A binder for this site has to cover a patch of methionine, leucine and isoleucine side chains while accommodating the glutamates, glutamines and arginine around it. The mostly helical surface belongs to the Na+-translocating membrane potential-generating system MpsC domain-containing protein from unclassified Anaerolineae.

Target sequence: MAAVDSQEQYADLAQALQEFWEAYTGVRPARVRVAAGARAIAVWLEKAISPAEQQMASTQAGSEILQELEKRILEQAKPHIQQLVDEAIQHKSILAEVHLDLATGNVLGFFQLE

The binder is a 94-residue minibinder that meets the target with its second and third helices.

Starting sequence: SRRRRRRFRKALEVARKLVEELREEGLEDLADAFEKFYRGIQEEFESGREELVQAYLEVFAKKFFFFAMRRLDRYRNRERIRELFEELRRIVRQ

A model of the two together, with the target as the first chain:
């Protein structure tokens, strides 16, 4: 990742995303990872759903019940996550994609810079 | 048990009313998401999976807290929503 400015900048963004997600959903991700390159930034929020949600998602019926609400939660969260990312890199991202993998409980965000 | 089943029926009725209040506030997308949620729980209840129903109602209440109740001061019907949500929490904790 050629555009990395400092470990402190990544650590600050990771902490900000972790705090945002906890404030927004009530679940503190176990870890947030950030990988930045010249043209894109990826973020991972690990274990971003509660143990009860993970148990619910372990079955097809529970996953289907949960899926629409989680999709809406992510769409509402996306501009806030994007703002945190844009502020950390001091650049406006062009495209933002954020996905929740219910099987793992991980949220993956991808932000294109150009 | 009959006692637990009556409790679940009451919780689902309260969840339905909470969704109706969101819809009356004009929060159609949020109401649609929560409606799909409680209808899914209702299907599990009717299938007899009572242990799953308790866990699902706990998730419903937690999600409703974070995505609806934390904006409570924005609602014209906030006292009604507060009453219904407190009733739901009470039932789910039993």
């Amino acid at each position: 990742m050629a555009a990395v400015d400092s470990q402190e900048q990544y650590a600050d963004l990771a902490q900000a995303l972790q705090e945002f997600w906890e404030a927004y959903t009530g679940v503190r991700p176990a870890r947030v990872r950030v990988a930045a390159g010249a043209r894109a930034i990826a973020v991972w929020l690990e274990k971003a759903i509660s143990p009860a949600e993970q148990q619910m998602a372990s079955t097809q019926a529970g996953s289907e019940i949960l899926q629409e609400l989680e999709k809406r939660i992510l769409e509402q969260a996306k501009p806030h996550i994007q703002q945190l990312v844009d502020e950390a890199i001091q650049h406006k991202s062009i495209l933002a994609e954020v996905h929740l993998d219910l099987a793992t409980g991980n949220v993956l965000g991808f932000f294109q810079l150009e | 048990s009959r006692r637990r089943r009556r409790r679940f029926r009451k919780a689902l009725e309260v969840a339905r009313k909470l969704v109706e209040e969101l819809r009356e506030e004009g929060l159609e997308d949020l109401a649609d998401a929560f409606e799909k949620f409680y209808r899914g729980i209702q299907e599990e209840f009717e299938s007899g999976r009572e242990e799953l129903v308790q866990a699902y109602l706990e998730v419903f209440a937690k999600k409703f807290f974070f995505f609806a109740m934390r904006r409570l001061d924005r609602y014209r019907n906030r006292e009604r929503i507060r009453e219904l949500f407190e009733e739901l929490r009470r039932i789910v904790r039993q």

All structures and outcomes here come from computed predictions, not from measurements. Each design makes one swap in the template, which is the best design so far.

## Design 1

Binder Y56, on helix 3, rests against target M56 and I65. What does Y to R at position 56 do?

Result: The design scores below the template, and no reliable complex is predicted. A charged side chain probably suits these nonpolar neighbours poorly.

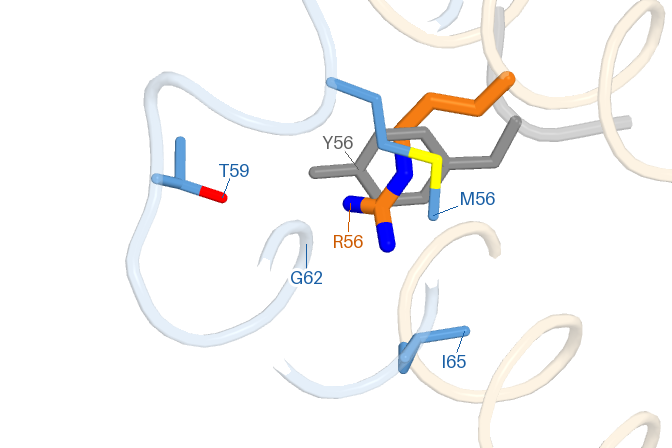
Y to R at position 56, with the old side chain in gray, the new one in orange, and target M56, T59, G62 and I65 in blue. Here and below, any dashes link polar atoms that lie close in one sampled model; the text follows the consensus of the predictions, so the two can differ.

## Design 2

On helix 2, binder L30 lies against target R72. How does L to A at position 30 fare?

Result: It scores about level with the template and is not kept. Alanine only grazes target R72, and binder F67 loses contact with target Y24 and I73. The leucine appears to contribute little.

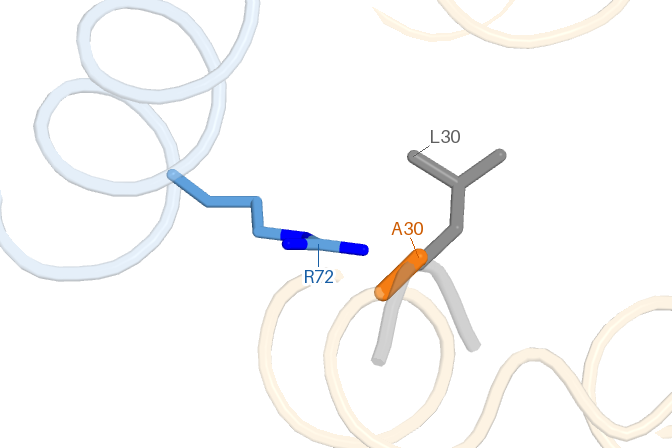
L to A at position 30, beside target R72.

## Design 3

Binder F37, on helix 2, sits among target M56, I65, L66 and L69. What follows from F to Y at position 37?

Result: This design scores below the template and cannot be placed on the target with confidence. Tyrosine adds only a hydroxyl, which is likely costly to bury among nonpolar side chains.

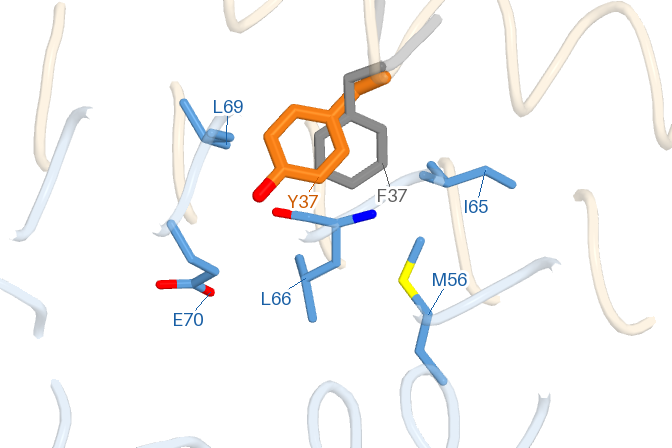
F to Y at position 37, laid onto the earlier pose, with target M56, I65, L66 and L69.

## Design 4

Binder F66, on helix 3, contacts target T25 and G26. What is the effect of F to A at position 66?

Result: The design scores far above the template and replaces it. Alanine just brushes target Y24. Elsewhere, binder K36 gains a salt bridge to target E68, and binder L52 and A55 meet target Q55 and A52, respectively, while helix 2 loses some packing on target L66 and L69. The bulky ring may have kept the binder from settling into a better position.

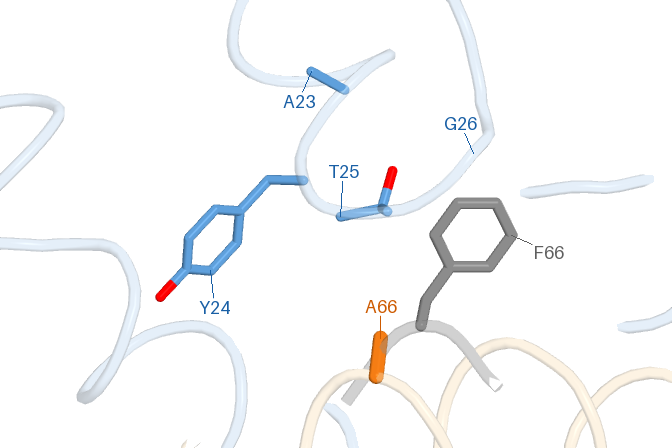
F to A at position 66, near target A23, Y24, T25 and G26.

## Design 5

In this template, binder D29 on helix 2 scarcely reaches target R72. How does D to E at position 29 compare?

Result: It scores far below the template, with no dependable pose. Glutamate keeps the charge and adds just one methylene, and the contacts do not explain so large a drop.

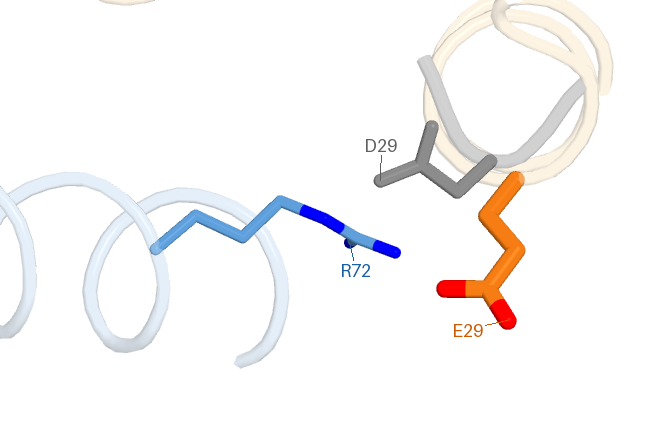
D to E at position 29, laid onto the earlier pose, beside target R72.

## Design 6

Binder R70, on helix 3, lies against target Y24 and Q76, hydrogen bonding to the backbone of the former and also to the latter. What happens with R to P at position 70?

Result: The design scores far below the template, and its placement is uncertain. Proline cannot donate those hydrogen bonds and probably distorts the helix too.

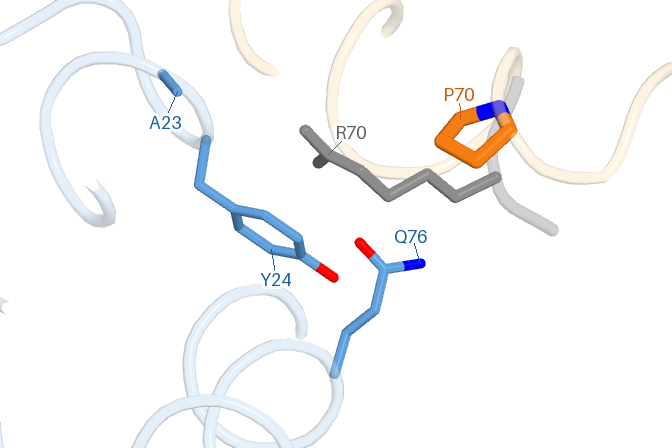
R to P at position 70, laid onto the earlier pose, with target A23, Y24 and Q76.

## Design 7

The template retains R70 and its hydrogen bonds to target Y24 and Q76. What about R to W at position 70?

Result: Tryptophan scores far below the template. It packs against target F20, Y24 and H80 but makes neither hydrogen bond. Among other shifts, binder R71 bonds to target Q76, while binder K36 loses its salt bridge to target E68. Added nonpolar surface seems a poor substitute for the polar contacts of the original arginine.

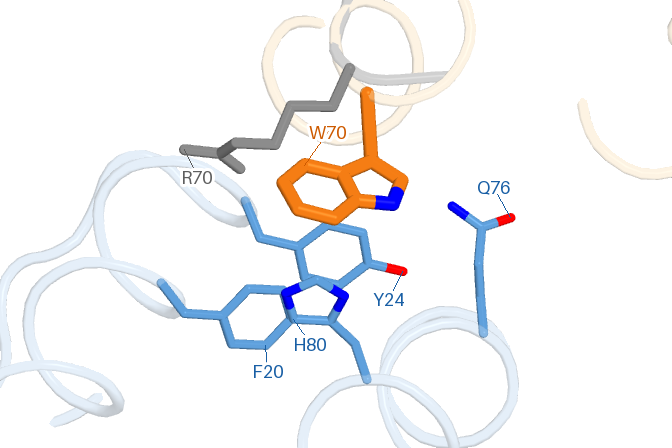
R to W at position 70, with the old binder laid onto the new pose, near target F20, Y24, Q76 and H80.

## Design 8

Binder L52, on helix 3, touches target Q55. How does L to Q at position 52 turn out?

Result: Scoring above the template, this design takes its place. Glutamine keeps the contact and hydrogen bonds to target Q55 and the backbone of target M56. Binder Y56 also gains packing on target G62 and I65. The amide likely helps by pairing with polar groups that leucine can only cover.

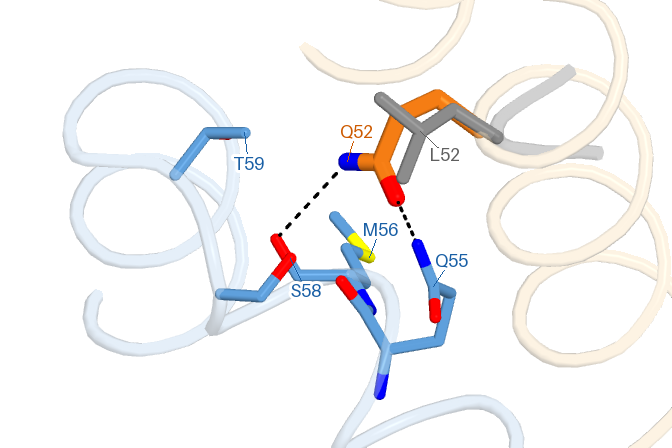
L to Q at position 52, with target Q55, M56, S58 and T59.

## Design 9

Binder A33, on helix 2, contacts target R72. What does A to V at position 33 change?

Result: The design scores above the template, and the swap is carried forward. Valine reaches target L69 as well as R72. Binder R70 gains a hydrogen bond to target Q76, though binder Q52 no longer packs against target Q55. The extra methyl groups plausibly fill space at the edge of the nonpolar patch.

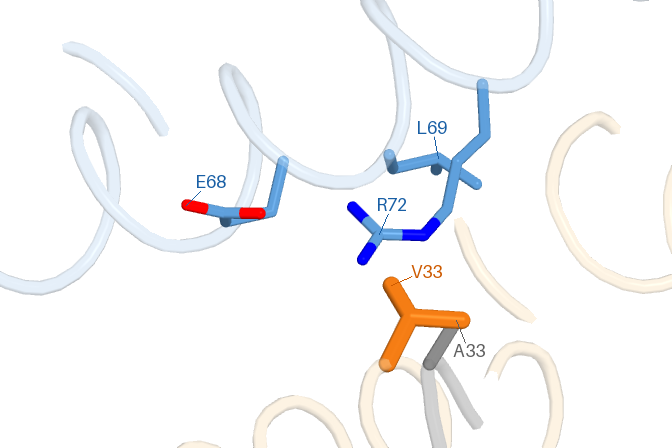
A to V at position 33, near target E68, L69 and R72.

## Design 10

Binder Y56 now covers target M56, G62 and I65 and hydrogen bonds to that glycine's backbone. Where does Y to M at position 56 land?

Result: It scores roughly even with the template, which keeps its tyrosine. The new methionine packs only against target M56, and the contacts of binder Q52 and A55 shift. A sizeable hydrophobic side chain appears sufficient, even without a ring or hydroxyl.

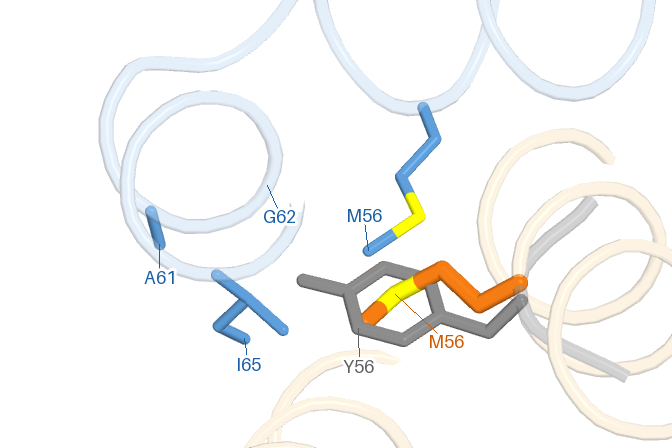
Y to M at position 56, with target M56, A61, G62 and I65.

## Design 11

The ring of binder F37 spans target M56, I65 and L69. What comes of F to V at position 37?

Result: Valine scores below the template. It makes only glancing contact with target I65, while binder D29 loses its salt bridge to target R72 and binder R70 lets go of target Q76. Taken with the tyrosine swap, this suggests that the position needs both reach and a wholly nonpolar tip.

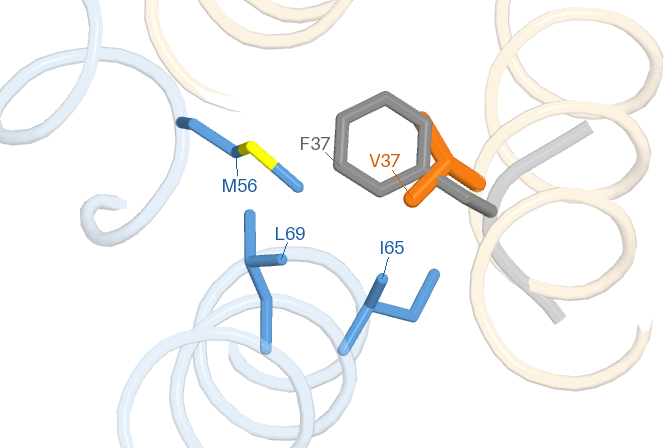
F to V at position 37, among target M56, I65 and L69.

## Design 12

Binder D29 now lies against target R72 and forms a salt bridge with it. How does D to P at position 29 fare?

Result: The design scores below the template. Proline hardly touches target R72, and the missing charge pair is a likely cause, although the glutamate design shows that charge alone is not enough.

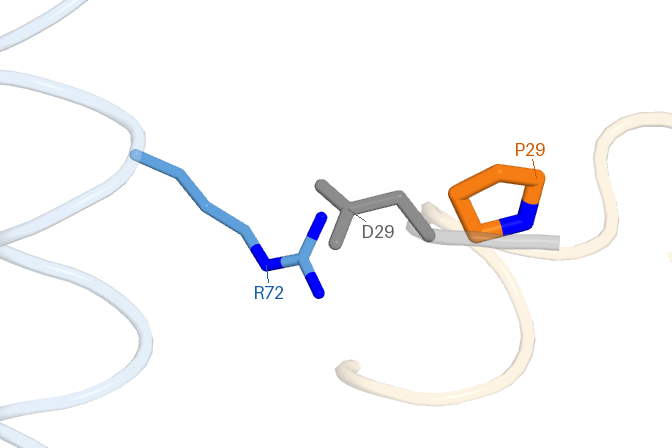
D to P at position 29, beside target R72.

## Design 13

Binder Y56 still contacts target M56, G62 and I65. What is the effect of Y to Q at position 56?

Result: This swap scores far below the template and yields no trustworthy pose. Glutamine is close to methionine in size but polar. Since arginine also does poorly, hydrophobic character seems to be what matters here.

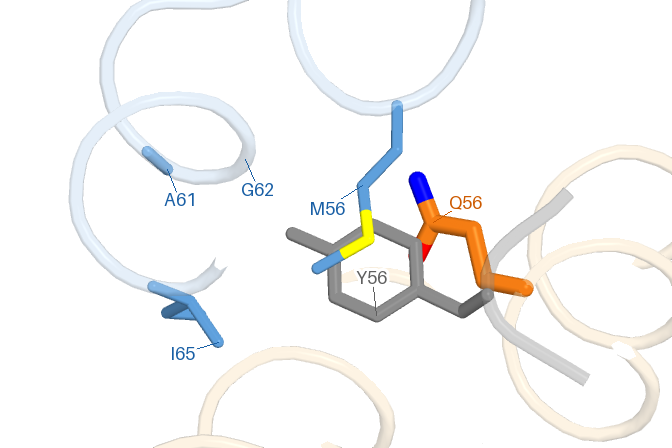
Y to Q at position 56, laid onto the earlier pose, with target M56, A61, G62 and I65.

## Design 14

Binder Q52 hydrogen bonds to target Q55 and T59 and to the backbone of target Q55 and M56. What does Q to L at position 52, restoring the starting residue, do?

Result: The design scores far below the template, without a reliably modelled complex. Leucine's side chain can make none of these bonds, which probably contributes. Earlier templates hold a pose with leucine, so its cost may depend on the rest of the binder, which now includes V33.

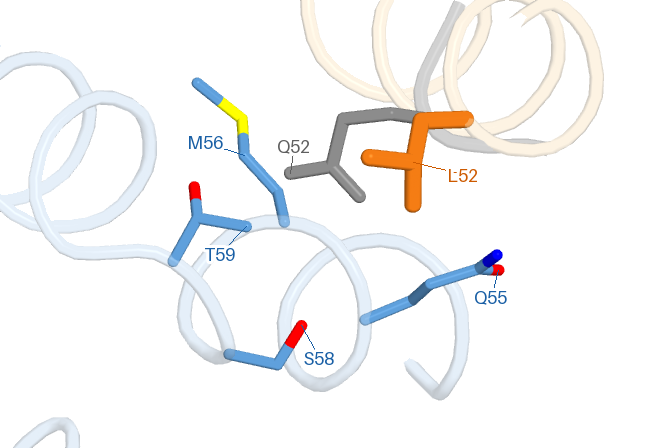
Q to L at position 52, near target Q55, M56, S58 and T59.

## Design 15

Binder V59, on helix 3, nestles against target A52, E53 and M56. What follows from V to K at position 59?

Result: Lysine scores far below the template, and the prediction finds no convincing placement. Although target E53 offers an opposite charge, the space is probably too tight and sheltered for a long, charged side chain.

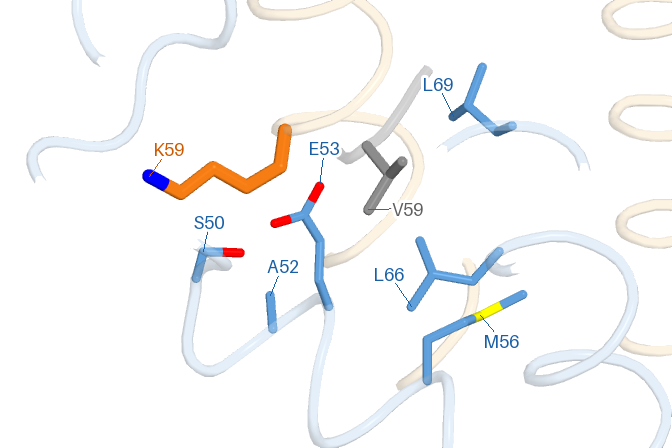
V to K at position 59, with target A52, E53, M56, L66 and L69.

## Design 16

Binder K63, on helix 3, forms salt bridges with target E53 and E70 and touches target T25 and I73. How does K to R at position 63 compare?

Result: It scores below the template. Arginine keeps both salt bridges and packs against target L69, E70 and I73. Elsewhere, binder D29 loses its salt bridge to target R72, and binder A55 and R70 lose some packing. The broader charged group may nudge the binder out of position.

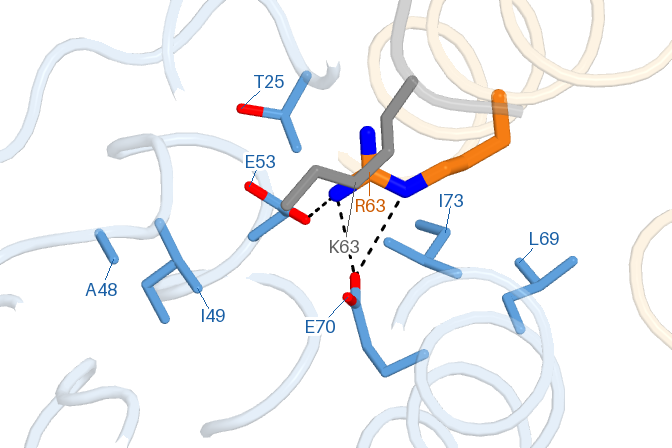
K to R at position 63, near target T25, E53, L69, E70 and I73.

## Design 17

The template still pairs its K63 with target E53 and E70. What happens with K to H at position 63?

Result: Histidine scores below the template. It touches target L69 and I73 and hydrogen bonds to target E70, but forms neither salt bridge. Binder E51 and K62 gain contacts, while binder Q52 loses much of its hydrogen bonding. A shorter, mostly neutral side chain likely serves this acidic spot less well.

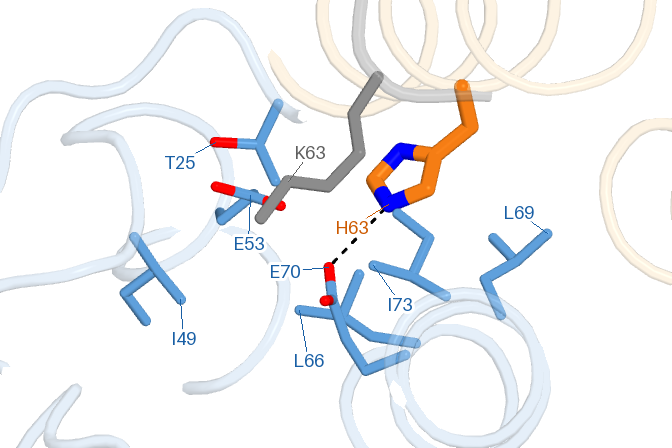
K to H at position 63, with target T25, E53, L69, E70 and I73.

## Design 18

Binder R70 hydrogen bonds to target Q76 and the backbone of target Y24. How does R to H at position 70 turn out?

Result: The design scores far below the template. Histidine keeps only the packing on target Y24, and binder Q52 loses its bonds to target M56 and T59. Like proline and tryptophan, histidine seems to lack arginine's combination of reach and hydrogen-bond donors.

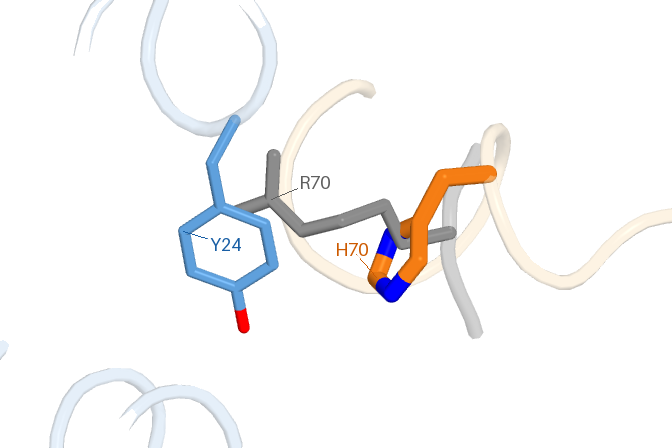
R to H at position 70, with the old binder laid onto the new pose, beside target Y24.

## What the target wants

Design 9 is the best overall, scoring far above the start with a confidently predicted interface. It combines F to A at position 66, L to Q at position 52 and A to V at position 33.

Final sequence: SRRRRRRFRKALEVARKLVEELREEGLEDLADVFEKFYRGIQEEFESGREEQVQAYLEVFAKKFFAFAMRRLDRYRNRERIRELFEELRRIVRQ

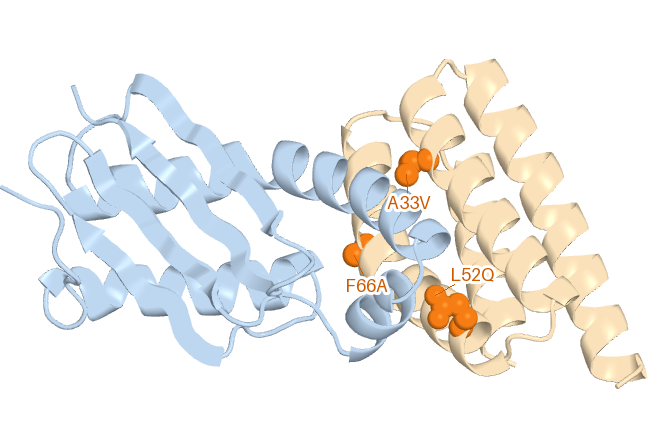
The final complex, with the target in pale blue, the binder in pale orange and the side chains that differ from the start as orange spheres.

The predictions favor a hydrophobic centre, with binder V33, F37, Y56 and V59 covering target M56, I65 and L69. Methionine serves about as well as tyrosine at binder position 56. Binder F64 and F67 add packing, though neither is tested by a swap.

Around that centre, they favor particular polar side chains on the binder: glutamine at 52 for target Q55, T59 and the nearby backbone, lysine at 63 for target E53 and E70, arginine at 70 for target Y24 and Q76, and aspartate at 29 for target R72. Small alanine is much preferred to phenylalanine at 66.

They disfavor arginine or glutamine at binder position 56, lysine at 59, a hydroxyl or a shorter side chain at 37, proline at 29 or 70, and the rings tried at 63 and 70. Even swaps that preserve charge score below the template at 29 and 63, so length and shape appear to matter along with charge.